A phenylalanine sits on a helix of this site, among lysines and arginines, with a neighbouring pair of strands that bear a tyrosine. The target is an HTH hxlR-type domain-containing protein from Cuniculiplasma, possibly a single domain of it, and the binder is an 88-residue minibinder. All structures and effects described here are computed predictions, not measurements.

Target sequence: MHNGETICITKSEEVLKILGKKYTLLIIGILGNNTEMSFNDIKKSVGCPRSNLLSMRLKEMEYTGIIKRKVMNSRPVSVKYSLTSSGNELRENLIPLFKWIEYNCYANL

Starting binder: SLAEFFEENPNARFALEDILAEHGILADDVLEALRKGELSSDMREAMELLKEMHEEDEAAEEDEEDEELVRRKEAKYQRIFELLEKNQ

Folding the sequences together gives this model.
């Protein structure tokens, strides 16, 4: 009876763990509106100075199903990231949080 | 070996692909050249530095941001960038 609930709880824990890690919410925020971004674009946008850390975060987000990674193997090679359908739904549910942060940053500065 | 490290560490391989793609370099070409002993000394140095960075990142807590450690890692990334640009 509870296999679906157990799966949801386990999947929720994985998503919650990644959401608590540095850069995850920023990456979700900047990939909105069906935006495809290169690794370098993401790195600059979130202000991450550590390429290895950013790559690992992106891999975790891809494994969790939040983003998808597209590798263009023609030369020159490029890698592009975008939100999955699930990632877009997650972002929509995070919008009130982003708005609360925006309001409180300006209101409390 | 260096080739075995990236073959046995999928996370390191994933990061390698992204970093090399910043410079238009296909990771598979580099790994093949490494296995054949045909990688330039500059590229071998860059790959060694990337391996070291991965090992350091795995040893550190993700939320730990010592300013001196961050600066040393940034210098290492700058060296890697210089080496990769020479191979374009």
């Amino acid at each position: 009876m509870h296999n679906g609930e157990t799966i949801c709880i386990t999947k929720s824990e994985e998503v919650l763990k990644i959401l608590g890690k540095k850069y995850t919410l920023l990456i979700i925020g900047i990939l909105g509106n069906n935006t495809e971004m290169s690794f370098n674009d993401i790195k600059k946008s979130v202000g991450c100075p550590r390429s290895n850390l950013l790559s690992m975060r992106l891999k975790e987000m891809e494994y969790t199903g939040i983003i998808k990674r597209k590798v263009m193997n023609s030369r020159p090679v490029s890698v592009k990231y975008s939100l999955t359908s699930s990632g877009n739904e997650l972002r929509e549910n995070l919008i009130p949080l982003f708005k609360w942060i925006e309001y409180n940053c300006y209101a409390n500065l | 070996s260096l080739a075995e490290f990236f073959e046995e560490n999928p996370n390191a391989r994933f990061a390698l692909e992204d970093i090399l793609a910043e410079h238009g370099i296909l990771a598979d070409d580099v790994l093949e050249a490494l296995r054949k002993g045909e990688l330039s000394s500059d590229m071998r140095e860059a790959m060694e530095l990337l391996k070291e960075m991965h090992e350091e990142d795995e040893a550190a807590e993700e939320d730990e941001e010592d300013e001196e450690l961050v600066r040393r890692k940034e210098a290492k990334y700058q060296r890697i960038f210089e080496l990769l640009e020479k191979n374009q």

Each mutant is made from, and compared with, the incumbent, the best design so far.

## Mutant 1

Is D29E predicted to favour or disfavour binding?

Result: It does neither, and the incumbent stays. In the binder's third helix, Asp29 and the longer glutamate both form a salt bridge with target Arg75, so either length seems to serve. Elsewhere, binder Asn11 loses its hydrogen bond to target Lys59.

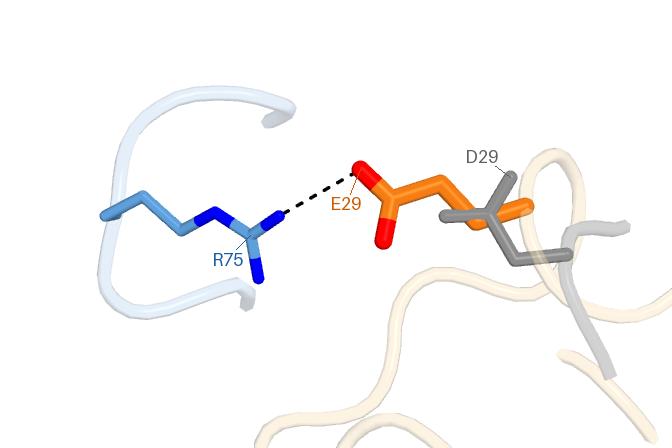
D29E beside target Arg75, with the old side chain gray, the new one orange and the target blue. These views use one predicted model apiece and draw its polar contacts as dashes; the text follows the consensus of the predictions, so the two can differ.

## Mutant 2

Should D18R with G24M be considered a predicted downgrade?

Result: Yes, a downgrade, with no reliable placement on the target. Asp18, in the binder's second helix, had rested on target Phe39, hydrogen-bonded to Ser55 and Tyr81, and paired with Arg69. An arginine facing Arg69 plausibly repels it, though replacing the binder's flexible loop residue Gly24 may also hurt.

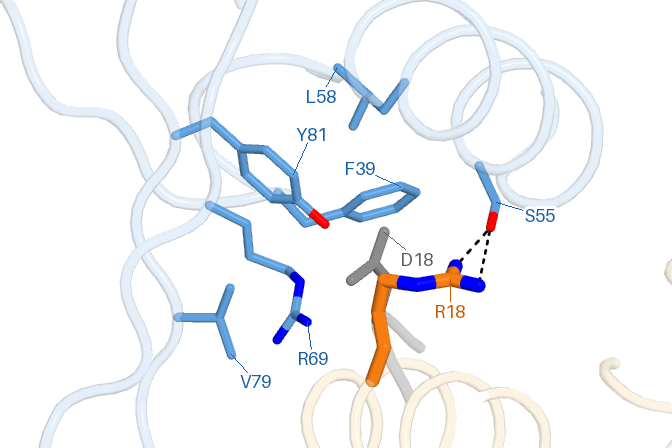
D18R with target Phe39, Ser55, Arg69 and Tyr81.

## Mutant 3

Does E22M outperform the incumbent in predicted binding?

Result: No, it underperforms, and its position on the target becomes uncertain. Glu22, in the binder's second helix, had lain against target Phe39. Methionine could do that too, so the loss suggests that this spot prefers a polar or acidic group.

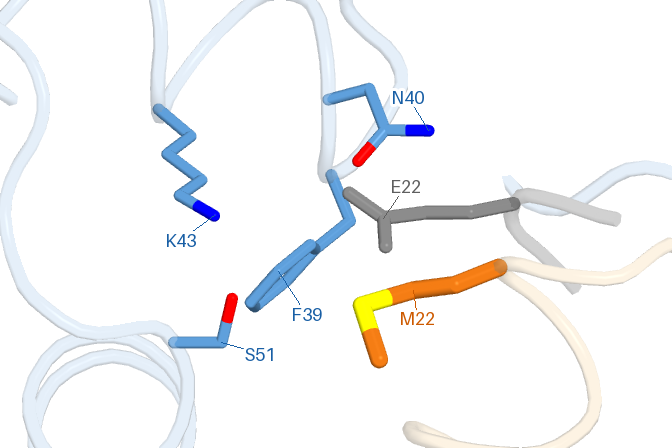
E22M with target Phe39, Asn40, Lys43 and Ser51.

## Mutant 4

With L26A, is predicted binding increased, decreased or unchanged?

Result: Increased, and L26A joins the incumbent. At this binder loop position, alanine meets target Val77 as leucine did. Binder Phe14 gains a backbone hydrogen bond to target Arg69 and leaves Ser55. The smaller side chain may let the binder settle differently, but the contacts offer no clear cause.

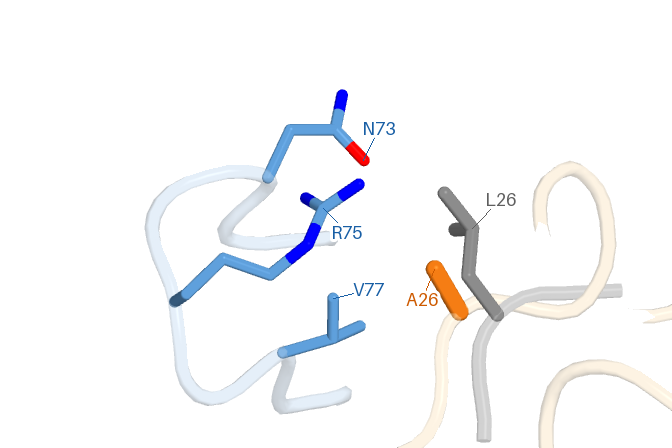
L26A with target Asn73, Arg75 and Val77.

## Mutant 5

Do N11M and E64D together favour or disfavour modelled binding?

Result: They disfavour it. Met11, in the binder's second helix, lies against target Met56 as asparagine did. In a binder loop, Glu64 had a salt bridge with target Arg50, which the shorter aspartate hardly reaches. That loss is a plausible cause, though neither edit is tested alone.

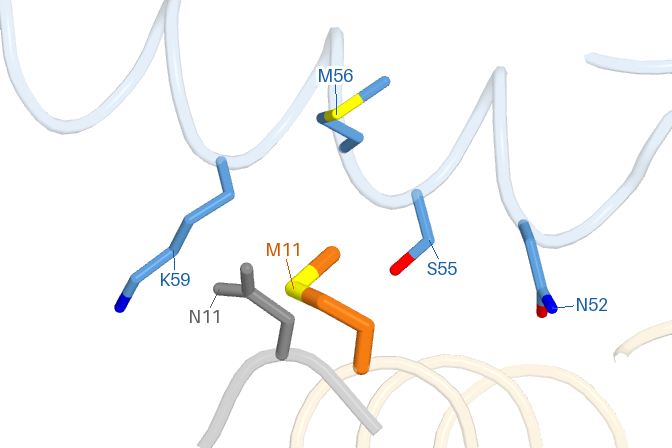
N11M with target Asn52, Ser55, Met56 and Lys59.

## Mutant 6

Is P10D with D18T expected to be a step down from the incumbent?

Result: Yes, a step down, and no dependable complex emerges. Binder Pro10 had only grazed target Lys59, whereas Asp18 engaged the target's Phe39, Ser55, Arg69 and Tyr81. Neutral threonine cannot form the salt bridge to Arg69, making it the likelier culprit.

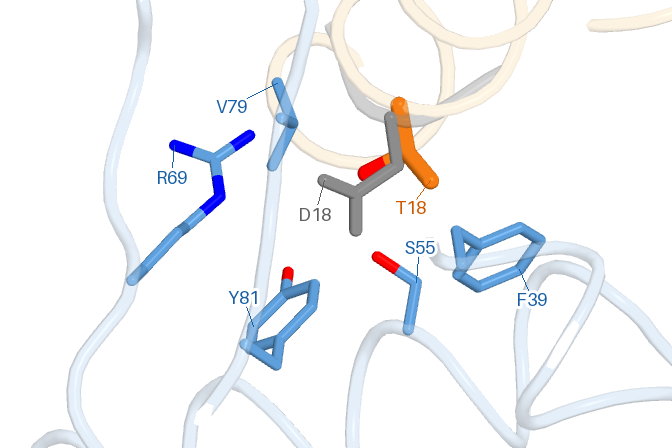
D18T laid onto the earlier design's pose, with target Phe39, Ser55, Arg69 and Tyr81.

## Mutant 7

Is it correct that A15L outperforms the incumbent in predicted binding?

Result: Correct, and the edit is kept. Ala15, in the binder's second helix, offered a backbone hydrogen bond to target Ser55. Leucine nestles against the target's Phe39, Ser51 and Ser55, probably filling space beside the aromatic ring. Binder Gly24 also gains a backbone-to-backbone hydrogen bond with target Val77, although binder Glu22 now lies near the like-charged target Asp41.

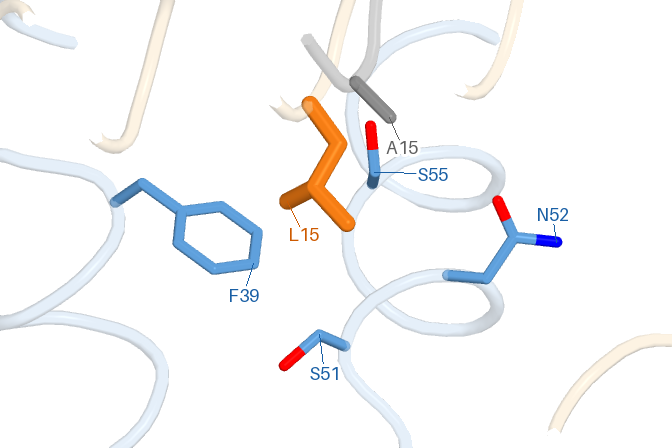
A15L with target Phe39, Ser51, Asn52 and Ser55.

## Mutant 8

Do D18E and E61Q increase, decrease or preserve predicted binding?

Result: They decrease it. Binder Glu18 keeps aspartate's contacts with target Phe39, Arg69 and Tyr81, and binder loop position 61 only brushes target Arg50 either way. However, binder Leu15 leaves target Ser55, and binder Asp57 stops resting on Arg50. The longer acid may nudge the binder, or the lost charge may matter.

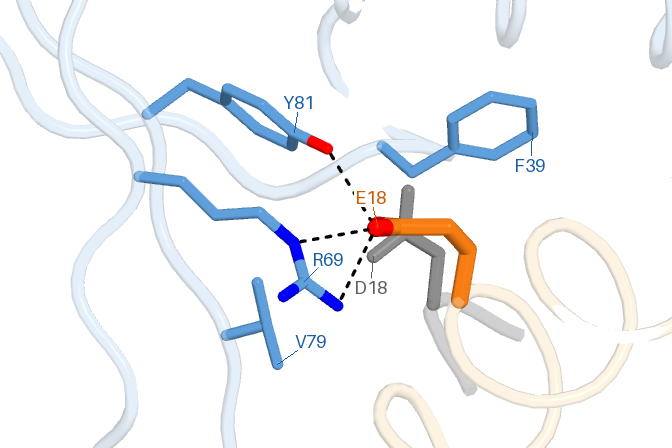
D18E with target Phe39, Arg69, Val79 and Tyr81.

## Mutant 9

Does N11A help or hinder modelled binding?

Result: It hinders it. Binder Asn11 had lain against target Met56 and hydrogen-bonded to Lys59, while alanine merely skims Ser55. Binder Phe14 also slips off target Arg69. Since the first mutant loses that hydrogen bond without penalty, the missing packing may matter more.

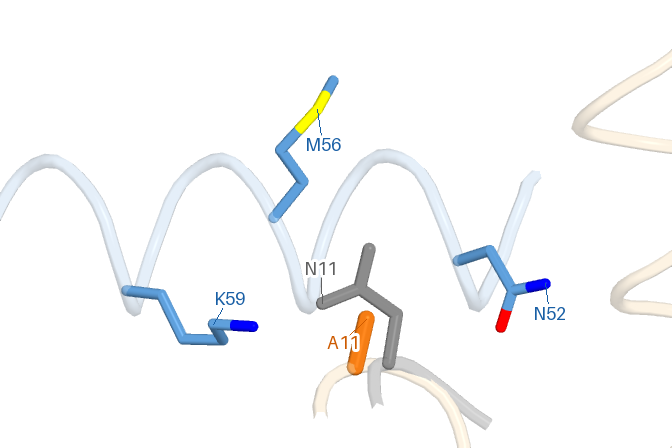
N11A with target Asn52, Met56 and Lys59.

## Mutant 10

Should L15E with E17Y count as a predicted downgrade?

Result: Yes, a large one, leaving no trustworthy binding arrangement. L15E puts a charge where the binder's leucine met target Phe39, and E17Y removes the same helix's salt bridge from Glu17 to target Arg69. Either could be responsible.

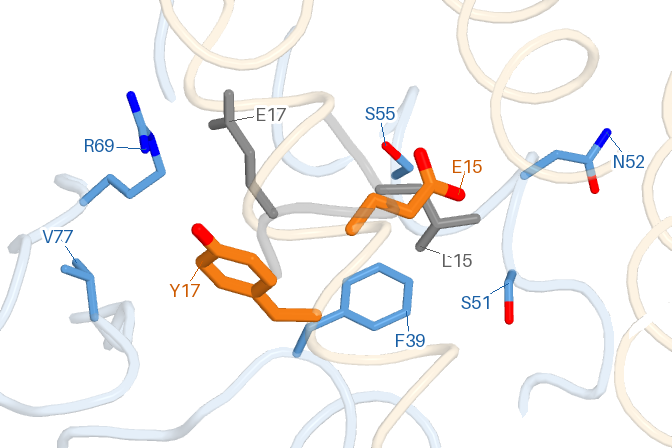
L15E and E17Y with target Phe39, Ser51, Ser55 and Arg69.

## Mutant 11

Is V70W expected to bind better than the incumbent?

Result: No, it underperforms. Val70, in the binder's fifth helix, had rested on target Pro49. Tryptophan leans on target Arg50 instead, and binder Asp57 loses its packing and backbone hydrogen bond there. The bulky ring probably crowds this target loop.

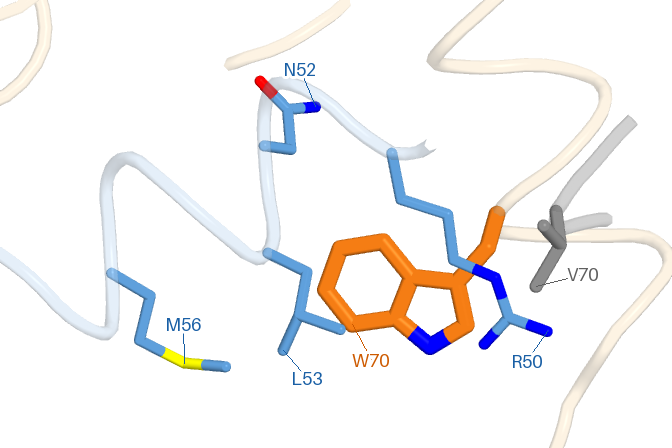
V70W, with the old binder laid onto the new pose, beside target Arg50, Asn52 and Leu53.

## Mutant 12

With K73A and N87A, is predicted binding increased, decreased or unchanged?

Result: Greatly increased, and both edits are carried forward. Lys73, in the binder's fifth helix, had held a positive charge near target Arg50, whereas alanine just grazes Pro49. Binder Glu62 gains a backbone hydrogen bond to Arg50 and settles on target Leu53. Binder position 87 has no lasting contact before or after, so relieved repulsion is the likelier explanation, though the edits are not separated.

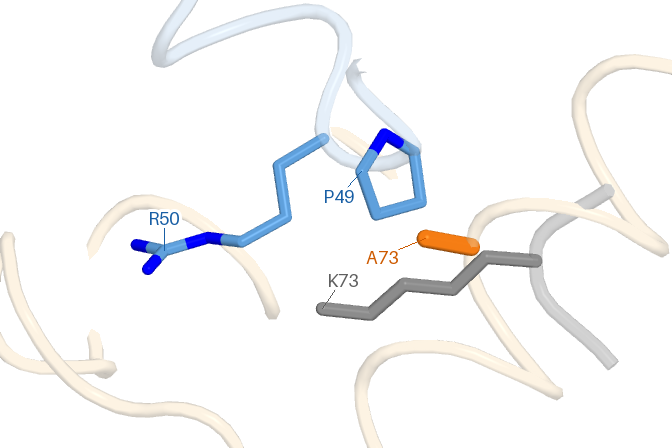
K73A with target Pro49 and Arg50.

## Mutant 13

Do D18Y and E65P favour or disfavour predicted binding?

Result: They strongly disfavour it, and the binder cannot be placed reliably. The edits remove the acids that paired binder Asp18 with target Arg69 and binder loop residue Glu65 with target Lys22. Tyrosine may also be too bulky between the target's Phe39 and Tyr81, and proline may distort the loop.

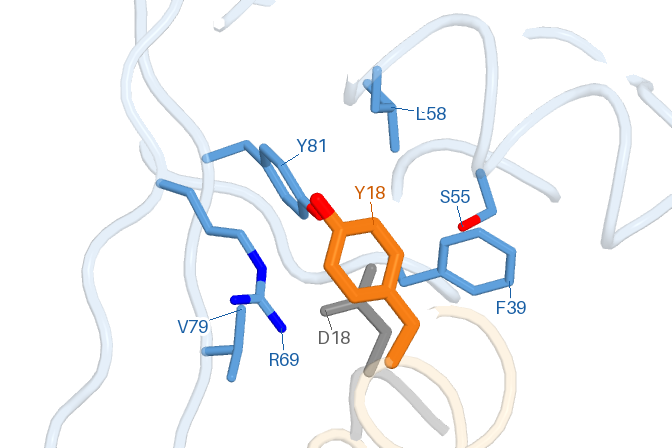
D18Y laid onto the earlier design's pose, with target Phe39, Ser55, Arg69 and Tyr81.

## Mutant 14

Is E58R with D63Q a downgrade in modelled binding?

Result: Yes, a downgrade. Glu58, in the binder's fourth helix, had hydrogen-bonded to target Asn52, which arginine scarcely meets. Binder position 63 makes no consistent contact in either form, and binder Ile19 leaves target Phe39. Both edits make the binder less negative, which may suit this basic surface poorly.

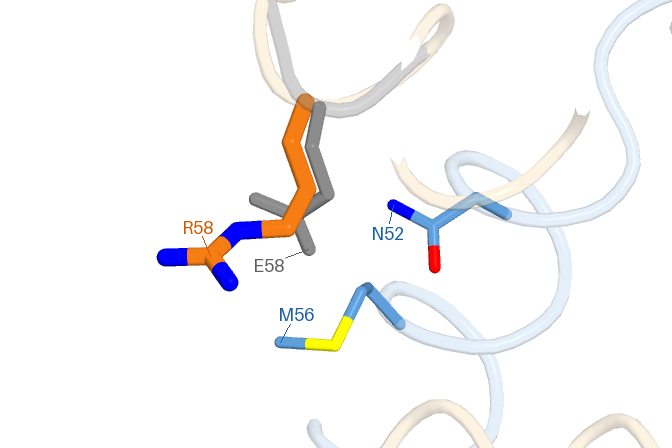
E58R with target Asn52 and Met56.

## Mutant 15

Does E17L with L69M beat the incumbent in predicted binding?

Result: No, it falls short. Binder Leu17 gives up glutamate's salt bridge to target Arg69. In the binder's fifth helix, Met69 only brushes target Arg50, where leucine had packed. Binder Gly24 also loses its backbone bond to target Val77. Both edits weaken a contact, so neither can be singled out.

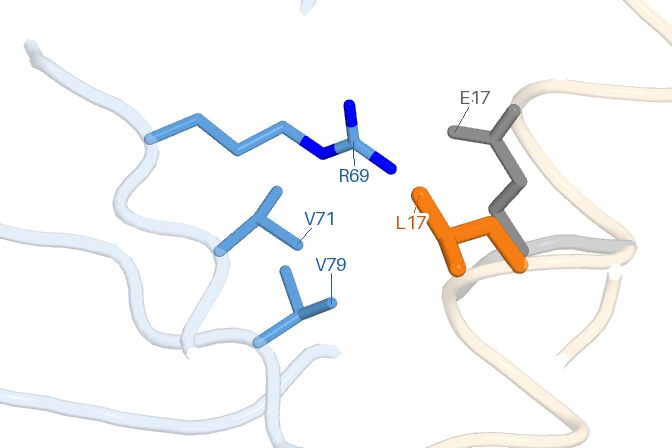
E17L with target Arg69, Val71 and Val79.

## Mutant 16

Do E22D and A60Y increase, decrease or preserve predicted binding?

Result: They increase it, and both are kept. Binder Asp22 retains glutamate's hydrogen bond to target Ser38 and its packing on Asn40. It adds hydrogen bonds to the backbone of Phe39 and Asn40, and avoids target Asp41. A short acid seems well suited to the backbone amides at the start of this target helix. Binder loop position 60 hardly meets target Arg50 either way, but a contribution from tyrosine cannot be excluded.

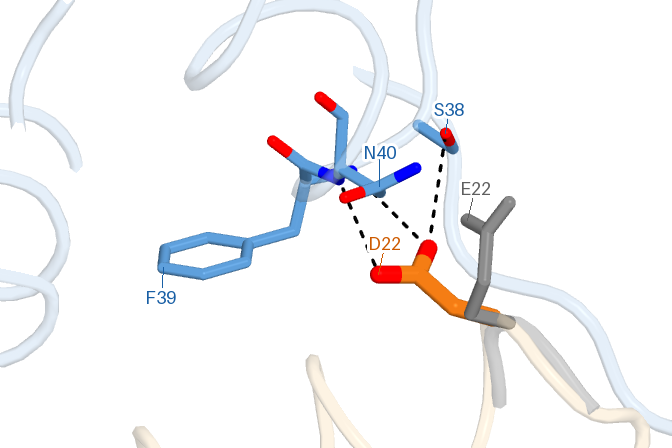
E22D with target Ser38, Phe39 and Asn40.

## What the target asks of a binder

The best design carries A15L, E22D, L26A, A60Y, K73A and N87A. It is predicted to bind far better than the start, with a confidently modelled interface.

Final binder: SLAEFFEENPNARFLLEDILADHGIAADDVLEALRKGELSSDMREAMELLKEMHEEDEAYEEDEEDEELVRRAEAKYQRIFELLEKAQ

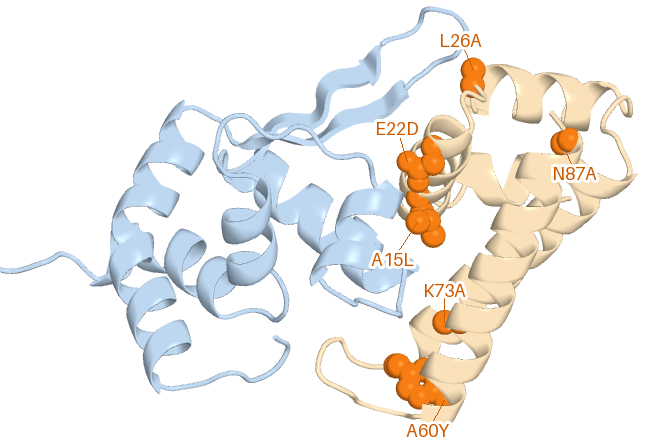
The final complex, with the target pale blue, the binder pale orange and side chains that differ from the start as orange spheres.

The predictions favour a binder whose second helix covers target Phe39 and the nearby strands. On that helix, they favour leucine at 15 against Phe39, glutamate at 17 and aspartate at 18 facing target Arg69, and aspartate at 22 by the target's Ser38 to Asn40. Every mutant that replaces Asp18 fares worse, although each carries a second edit. Binder position 11 does best with asparagine, which reaches target Met56 and Lys59.

Toward the edges, alanine is preferred to leucine at binder position 26, and either acid serves at 29 opposite target Arg75. Around target Pro49 and Arg50, the predictions favour valine at binder position 70 and a small, neutral residue at 73, with the acids of the binder's fourth helix and following loop retained. They argue against positive charge near the target's arginines, hydrophobic replacements for the interface acids, a charge at binder position 15 and a bulky ring at 70.